# Fitting a nanobody to an excisionase family DNA binding protein

How does a binder cover hydrophobic side chains when charged ones lie all around them? That is the problem posed by this site on a bacterial excisionase family DNA binding protein. Its largely helical surface mixes leucine, alanine and methionine with acidic and basic residues, which are costly to shield from water unless they find partners.

The target sequence is: MKLLTVQDVADAMKVSEKTVRRLIKRGDLAAYKVGERGQLRVKECDLEGYLEAQRVEVGSTGEANAEGTESGE

The starting binder, a nanobody (VHH) of 117 residues, is: QLQLVESGGGLVQAGGSLRLSCTASGSADNMGWFRQGPGKEREFVAVILEAIDFAYYVDSVKGRFTISRDNAKNTLYLQMNSLKSEDTAVYYCAAIENMLRGWADYWGKGTRVTVSS

Folding the sequences together gives this model.
Amino acid sequence: MKLLTVQDVADAMKVSEKTVRRLIKRGDLAAYKVGERGQLRVKECDLEGYLEAQRVEVGSTGEANAEGTESGE
Amino acid sequence: QLQLVESGGGLVQAGGSLRLSCTASGSADNMGWFRQGPGKEREFVAVILEAIDFAYYVDSVKGRFTISRDNAKNTLYLQMNSLKSEDTAVYYCAAIENMLRGWADYWGKGTRVTVSS
């Protein structure tokens, strides 16, 4: 099992760390606090589950979506 | 700006193998493959997330297809083994700049794969 930092997820998805933290706060992406400072970690399998759910919800069939507001982020 | 050119498609018998290639005019961290079968919508096949060295596949191809890339050549590959007639499609290479805005920002023209029984 591979653990990812918030930065790792942001780099992988090409979004900001602020965006990743928002996804975690909303409960869309599972994360775990570790260490004395409560640093966030994301399991690779949970990232995969998030990507699968995102793909199904937005119909990621490979067509460009004309939507800027709904993804907000 | 980013240009993607697929190759390697062709006619193959069920159970056979093909390797598709996609040459990019520049670097893209997230690249993947989509396909469109006859009378069907374009569907996701596989993506590689370079920053974390992670490959994600649609369930129907897991264990049969392998996505990989050669960064020195700006080339993405799809090794397709144990091909089935339902794999018949035009295969498209894609590059993704922001996964929240969509799963494909740049497309190739496609390469046709036909699997005969």
């Amino acid at each position: 099992m591979k653990l990812l930092t918030v930065q790792d997820v942001a780099d992988a998805m090409k979004v900001s760390e602020k965006t990743v933290r928002r996804l975690i706060k909303r409960g869309d992406l599972a994360a775990y606090k570790v260490g004395e400072r409560g640093q966030l970690r994301v399991k690779e399998c949970d990232l995969e589950g998030y990507l699968e759910a995102q793909r199904v919800e937005v119909g990621s069939t490979g067509e460009a979506n004309a939507e800027g507001t709904e993804s907000g982020e | 700006q980013l240009q993607l050119v697929e190759s390697g498609g062709g006619l193959v018998q069920a159970g056979g193998s093909l390797r598709l290639s996609c040459t990019a005019s520049g670097s893209a961290d997230n690249m993947g493959w989509f396909r469109q079968g006859p009378g069907k919508e374009r569907e996701f096949v596989a993506v590689i997330l370079e920053a974390i060295d992670f490959a994600y596949y649609v369930d129907s191809v897991k264990g049969r297809f392998t996505i990989s890339r050669d960064n020195a050549k700006n080339t993405l590959y799809l090794q397709m083994n144990s091909l089935k007639s339902e794999d018949t499609a035009v295969y498209y290479c894609a590059a993704i700049e922001n996964m929240l805005r969509g799963w494909a920002d740049y497309w190739g023209k496609g390469t046709r794969v036909t699997v005969s029984s």

Every structure and every effect on binding here is computed rather than measured. Residues are numbered sequentially along each chain, not by an antibody scheme. Each mutant is made from the baseline, the best design so far, and compared with it.

## 1. A51K

The binder's Ala51 rests against Asp11 on a target helix. Will A51K let the binder engage the target more strongly?

No, it is predicted to engage less strongly, and the starting design remains the baseline. The mutant cannot be placed reliably on the target, so there are no contacts to explain the loss. A nearby acid is evidently not enough to make lysine useful in this design.

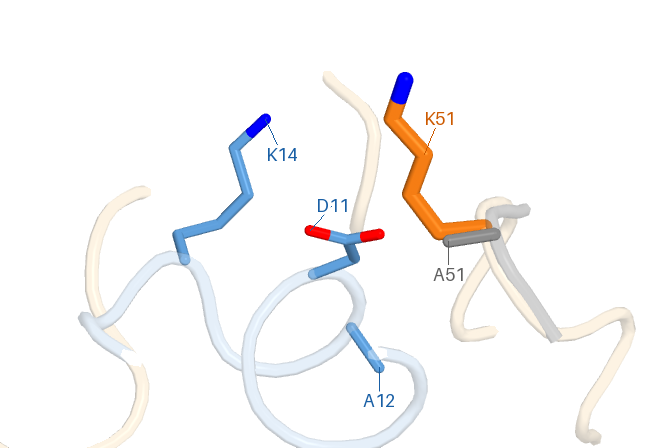
A51K, with the old side chain in gray, the new one in orange and target residues Asp11, Ala12 and Lys14 in blue. Here and below, any dashes link polar atoms that lie close in one sampled model; the text counts only contacts that most of the models share.

## 2. F54P

Say we engineer F54P into the binder, replacing a ring that lies against the target's Glu44 and Glu48. Is there a gain, a loss or no real change in binding?

The prediction is a loss, and the edit is dropped. No dependable binding geometry emerges. Proline has little reach and restricts the backbone, and either property could disturb the fit against this helix.

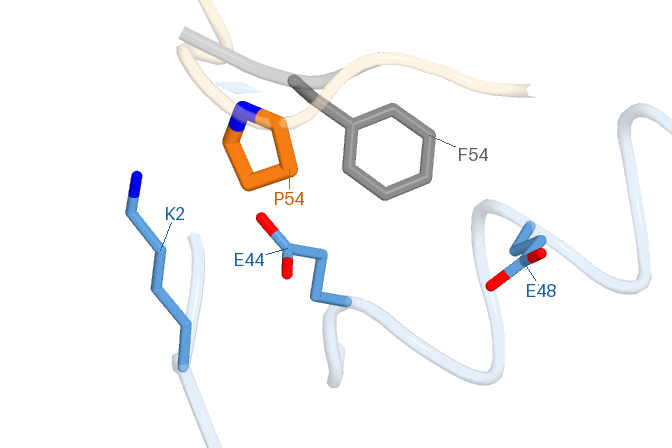
F54P laid onto the earlier design's pose, with target residues Lys2, Glu44 and Glu48.

## 3. F54L/A104P

Here the binder's Phe54, next to target Glu44 and Glu48, changes together with its Ala104, which has no consistent target contact. Would F54L/A104P leave the binder binding any differently from the baseline?

Yes, it is predicted to bind more strongly, and both edits enter the baseline. The binder shifts, and its Leu54 touches only the target's Glu44. Binder Tyr56 loses its hydrogen bond to target Glu52, and binder Trp103 leaves target Leu51 and Arg55. Leucine may allow a better seating, or proline may stiffen its loop, but the two effects cannot be separated.

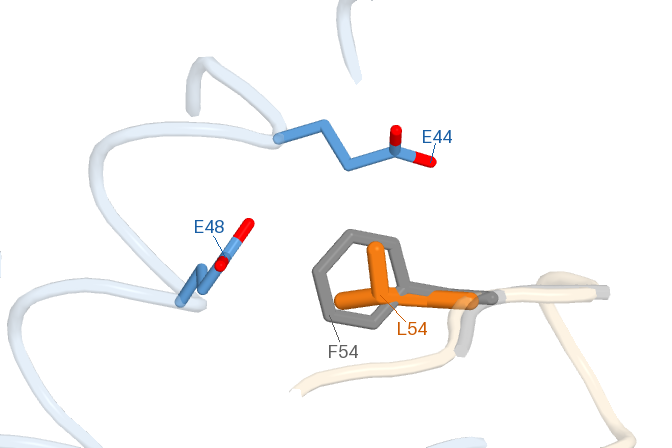
F54L with target residues Glu44 and Glu48.

## 4. N98R

Asn98, in the binder's third binding loop, only grazes the target's Met13, Lys14 and Val15. What impact does N98R have on binding strength?

Predicted strength falls sharply, so Asn98 stays. The mutant has no trustworthy placement. Arginine may be too long for this spot, and it could bring positive charge close to the target's Lys14.

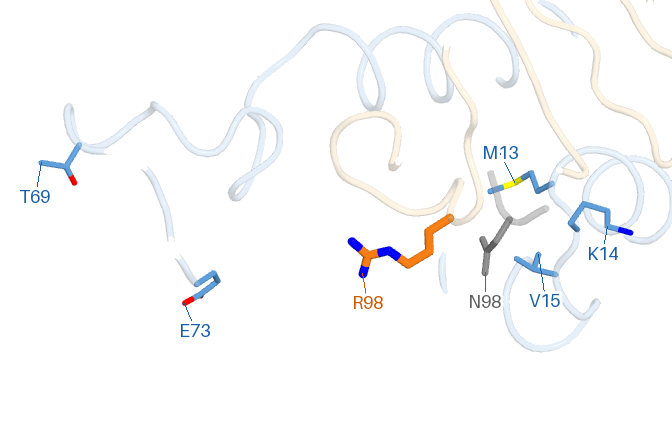
N98R with target residues including Met13, Lys14 and Val15.

## 5. R101T

In the same binder loop, Arg101 makes no lasting contact with the target. Does R101T make the association less stable?

No, modelled stability is about the same, and the baseline is unchanged. Thr101 brushes the target's Gln54 and Val58, while binder Leu100 trades target Met13 for Thr19. The arginine side chain seems to contribute little.

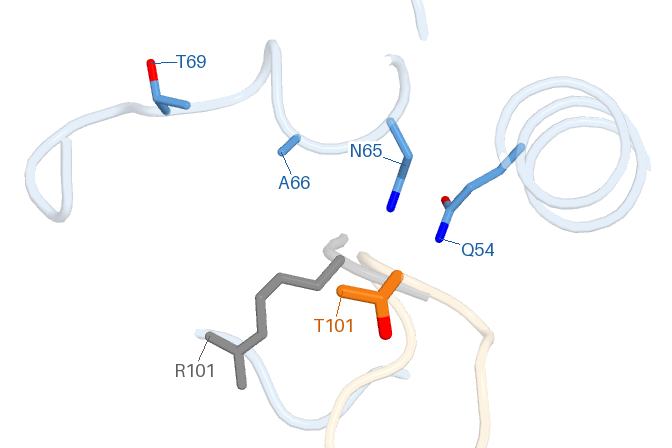
R101T with target residues Gln54, Asn65, Ala66 and Thr69.

## 6. D29P

Asp29, in the binder's first binding loop, lies against the target's Lys14 and forms a salt bridge with it. Is binding lost with D29P?

No, predicted binding is preserved, though without a gain the baseline keeps Asp29. Pro29 hardly reaches Lys14, but the binder's Glu50 takes up a salt bridge to that lysine, and its Trp103 meets target Val58. These new contacts may offset the lost one.

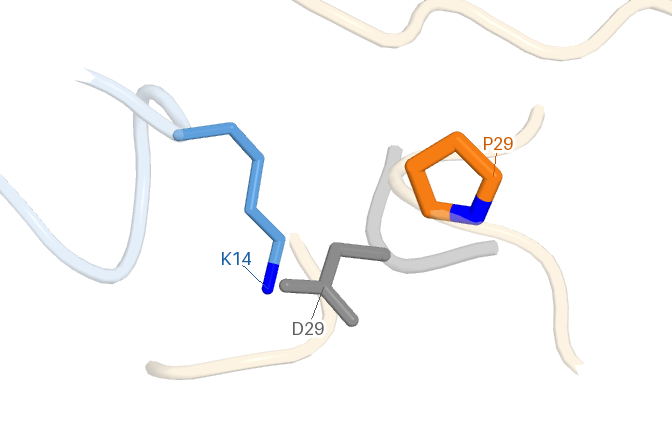
D29P beside target Lys14, with the old binder laid onto the new pose.

## 7. Y56M/M99Y

The binder's Tyr56 lies across target Glu48, Leu51 and Glu52. Its Met99 touches target Met13 and Leu51 and shares a backbone-to-backbone hydrogen bond with Met13. Will Y56M/M99Y let the binder engage the target more strongly?

No, it is expected to engage about as strongly, and neither edit is kept. Both new residues reproduce the old contacts, and binder Asp59 no longer sits close to the like charge of target Glu52. Methionine and tyrosine may offer comparable packing surfaces here, although opposing effects of the two edits could also cancel.

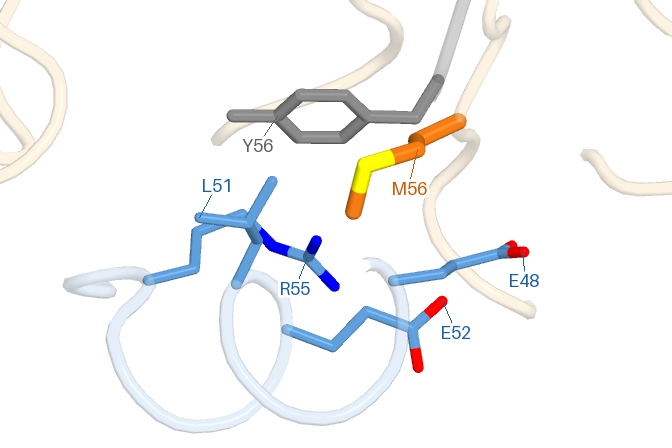
Y56M with target residues Glu48, Leu51, Glu52 and Arg55.

## 8. Y56D

Say we engineer Y56D into the binder, again replacing the ring that covers target Glu48, Leu51 and Glu52. Does that bring a gain, a loss or no real change?

It brings a large predicted loss, and Tyr56 stays. The complex has no convincing arrangement. Unlike tyrosine or methionine, aspartate offers little nonpolar surface, and its charge would probably be repelled by the glutamates.

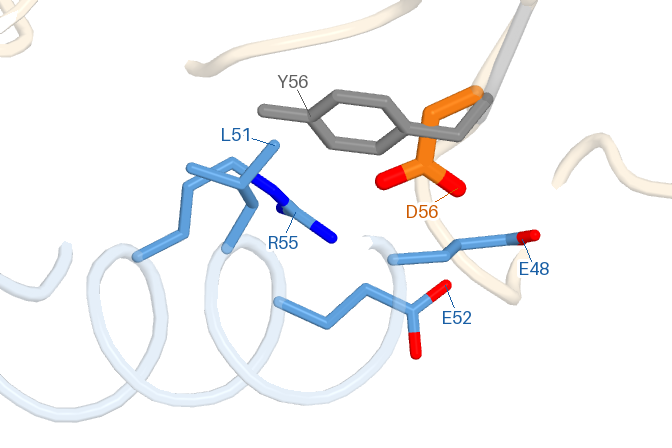
Y56D laid onto the earlier design's pose, with target residues Glu48, Leu51, Glu52 and Arg55.

## 9. I52N

The binder's Ile52 nestles against target Leu4, Asp8 and Ala12, and has a backbone hydrogen bond with target Lys2. Would I52N bind any differently from the baseline?

Yes, far more weakly in the prediction, so Ile52 is retained. The mutant's position on the target is uncertain. Asparagine is not much smaller than isoleucine, but its polar amide is probably a poor match for leucine and alanine.

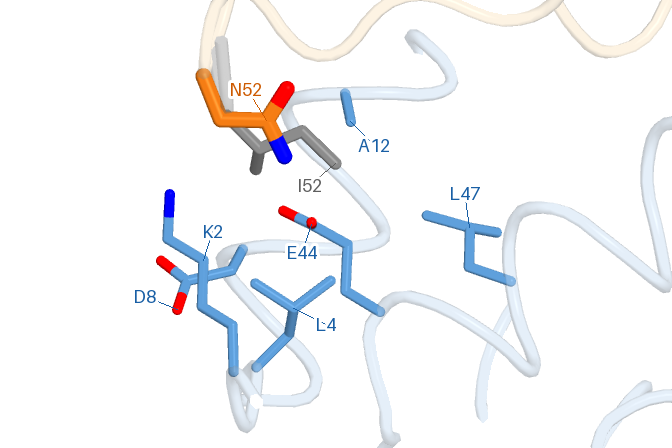
I52N laid onto the earlier design's pose, with target residues including Lys2, Leu4, Asp8 and Ala12.

## 10. N30V

The binder's Asn30 forms a hydrogen bond with the backbone of target Ala12. What does N30V do to binding strength?

Computed strength decreases greatly, and the baseline stands. No reliable complex is obtained. Valine's side chain cannot make the hydrogen bond, which is a likely cause, though its branching might also alter the loop's shape.

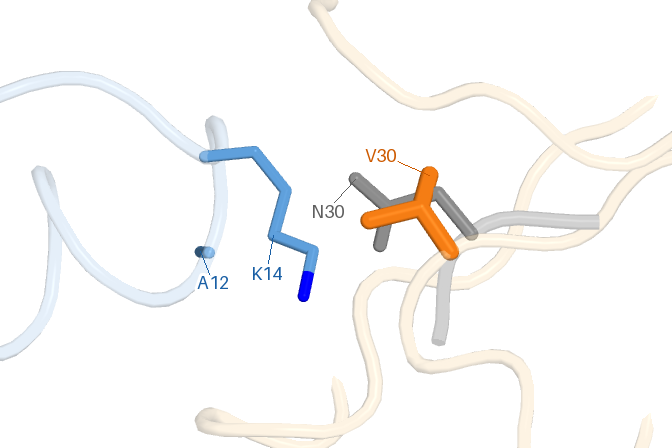
N30V with target residues Ala12 and Lys14.

## 11. G102R

Gly102, in the binder's third loop, has no regular partner on the target. Does G102R make the association less stable?

No, the modelled association becomes far more stable, and this mutant is the new baseline. Arg102 makes a backbone hydrogen bond with target Arg55. Binder Leu54 gains contact with target Glu48 and binder Leu100 with target Tyr50, while binder Ile52 leaves target Asp8. No new salt bridge appears, so the benefit may come from replacing a flexible glycine and settling the loop.

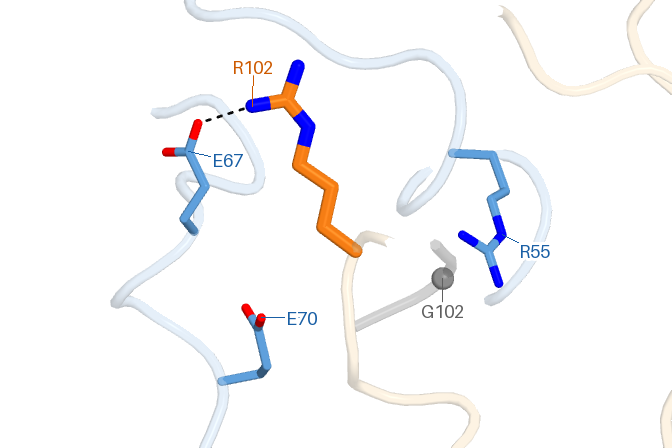
G102R with target residues Arg55, Glu67 and Glu70.

## 12. M99W

The binder's Met99 pairs its backbone with that of target Met13 and leans on both Met13 and Leu51. Is binding lost with M99W?

Yes, predicted binding declines steeply, and Met99 stays. The mutant finds no well-defined seat. Tyrosine is tolerated here alongside Y56M on an earlier baseline, so the trouble is more likely the bulk of tryptophan's fused rings than aromatic character itself.

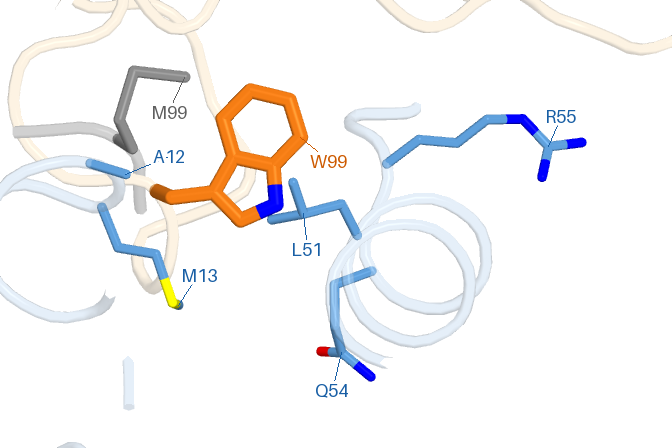
M99W with target residues Ala12, Met13, Leu51, Gln54 and Arg55.

## 13. A51K

In the current baseline, the binder's Ala51 sits against target Ala12. Will A51K let this binder engage the target more strongly?

Yes, it is predicted to engage more strongly, and the edit joins the baseline. Lys51 keeps the Ala12 contact without forming a salt bridge. Binder Leu49 gains packing against target Ala12 and Leu51, while binder Tyr56 loses target Glu48.

The same edit is unfavorable in the starting design, where Ala51 touches target Asp11. The intervening edits may have reseated the binder so that lysine fits, which shows why a result can depend on the design that receives the edit.

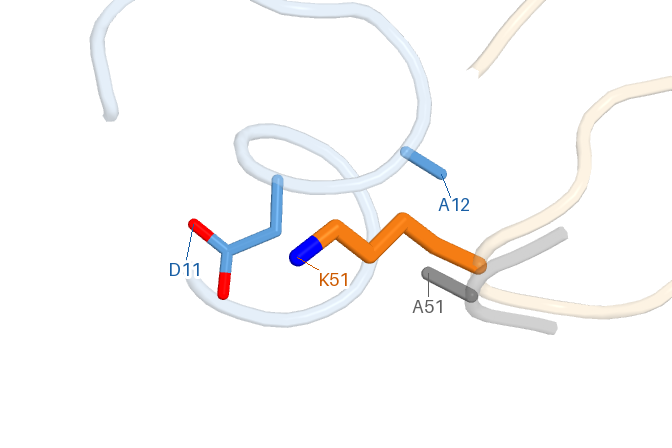
A51K with target residues Asp11 and Ala12.

## 14. I52V

Say we engineer I52V into the binder, trimming one carbon from a side chain that touches target Leu4 and Ala12. Should we expect a gain, a loss or no real change?

The computed result is a loss, so Ile52 remains. Val52 touches the same residues, and binder Met99 even gains contact with target Leu51, so the contacts do not explain the decline. Valine may simply fill the space less well. Together with I52N, this suggests that size and hydrophobicity both matter.

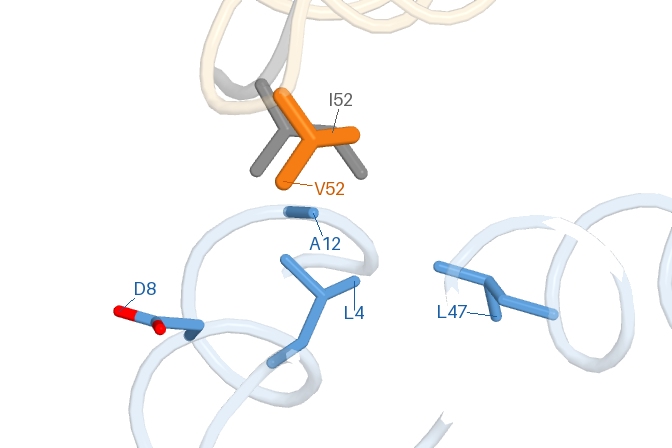
I52V with target residues Leu4, Asp8, Ala12 and Leu47.

## 15. D29R

The binder's Asp29 still holds its salt bridge to target Lys14. Would D29R leave binding any different from the baseline's?

Yes, it is predicted to be weaker, and the edit is set aside. Arg29 finds no steady partner. Binder Glu50 again bridges to Lys14 and binder Met99 meets target Leu51, but binder Leu49 loses target Ala12 and Leu51, and binder Ile52 loses target Leu4. Since proline is tolerated on an earlier baseline, removing the acid is probably not the whole cause. A long, positive side chain near Lys14 may disturb the neighboring packing.

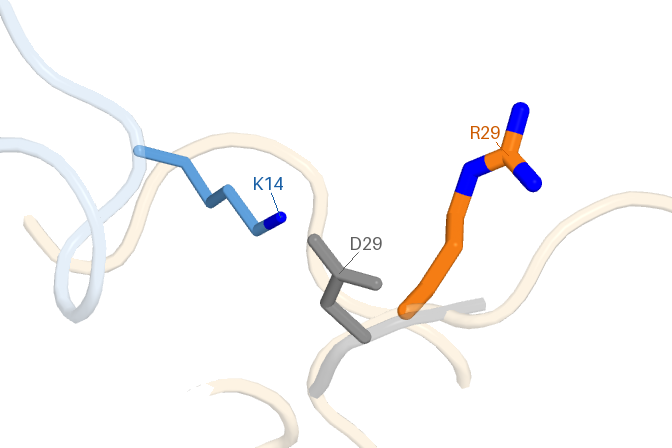
D29R beside target Lys14.

## 16. R101D

The binder's Arg101 now skims target Gln54 and Arg55. How does R101D affect binding strength?

Predicted strength is essentially unaffected, and the baseline keeps Arg101. Asp101 makes the same glancing contacts. With both threonine and a reversed charge tolerated, this side chain appears peripheral.

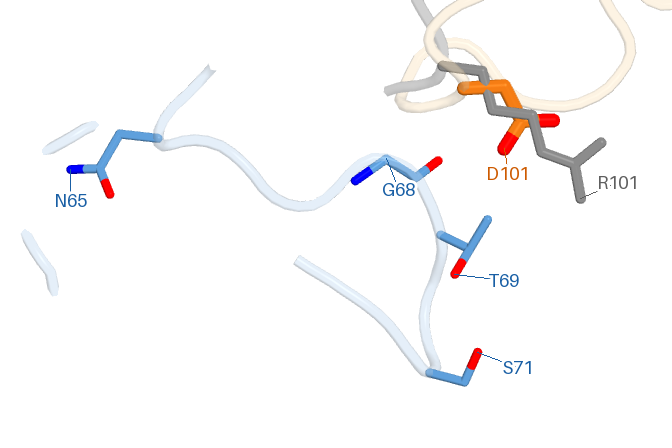
R101D with target residues Asn65, Gly68, Thr69 and Ser71.

## What this target wants from a binder

The best design carries A51K/F54L/G102R/A104P. It is predicted to bind far better than the start, and its interface is modelled with confidence.

Its sequence is: QLQLVESGGGLVQAGGSLRLSCTASGSADNMGWFRQGPGKEREFVAVILEKIDLAYYVDSVKGRFTISRDNAKNTLYLQMNSLKSEDTAVYYCAAIENMLRRWPDYWGKGTRVTVSS

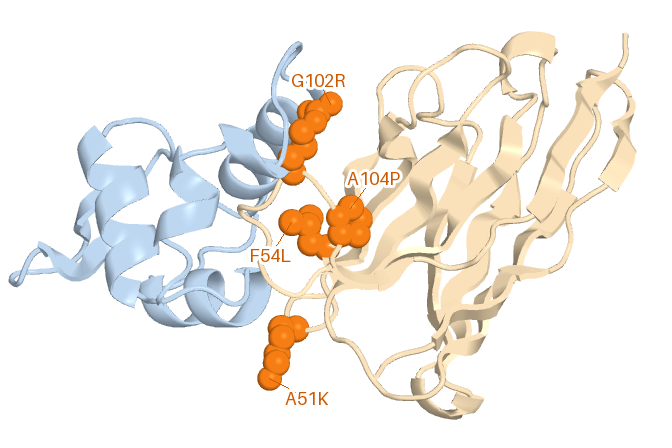
The whole final complex, with the target in pale blue, the binder in pale orange and side chains that differ from the start as orange spheres.

The predictions favor well-fitted nonpolar packing. Binder position 52 does best with isoleucine against target Leu4 and Ala12, beside the binder's Leu49 on target Ala12 and Leu51. Binder Leu54 and Tyr56 cover the target helix from Glu44 to Arg55, where sizable, uncharged side chains appear to suit. Binder Met99 and Leu100 meet target Met13, with Leu100 also reaching target Val15 and Tyr50.

They also favor hydrogen bonds involving backbone: binder Asn30 to target Ala12, binder Met99 to target Met13 and Gln54, and binder Arg102 to target Arg55. By comparison, the binder's Asp29 salt bridge seems replaceable and its position 101 is permissive. Its Lys51 helps only in the later design, and its Pro104 is never tested apart from Leu54.

On the binder, the predictions argue against arginine at 29 or 98 near the target's Lys14, aspartate at 56 facing the glutamates, valine at 30, a smaller or polar residue at 52, proline at 54 and tryptophan at 99.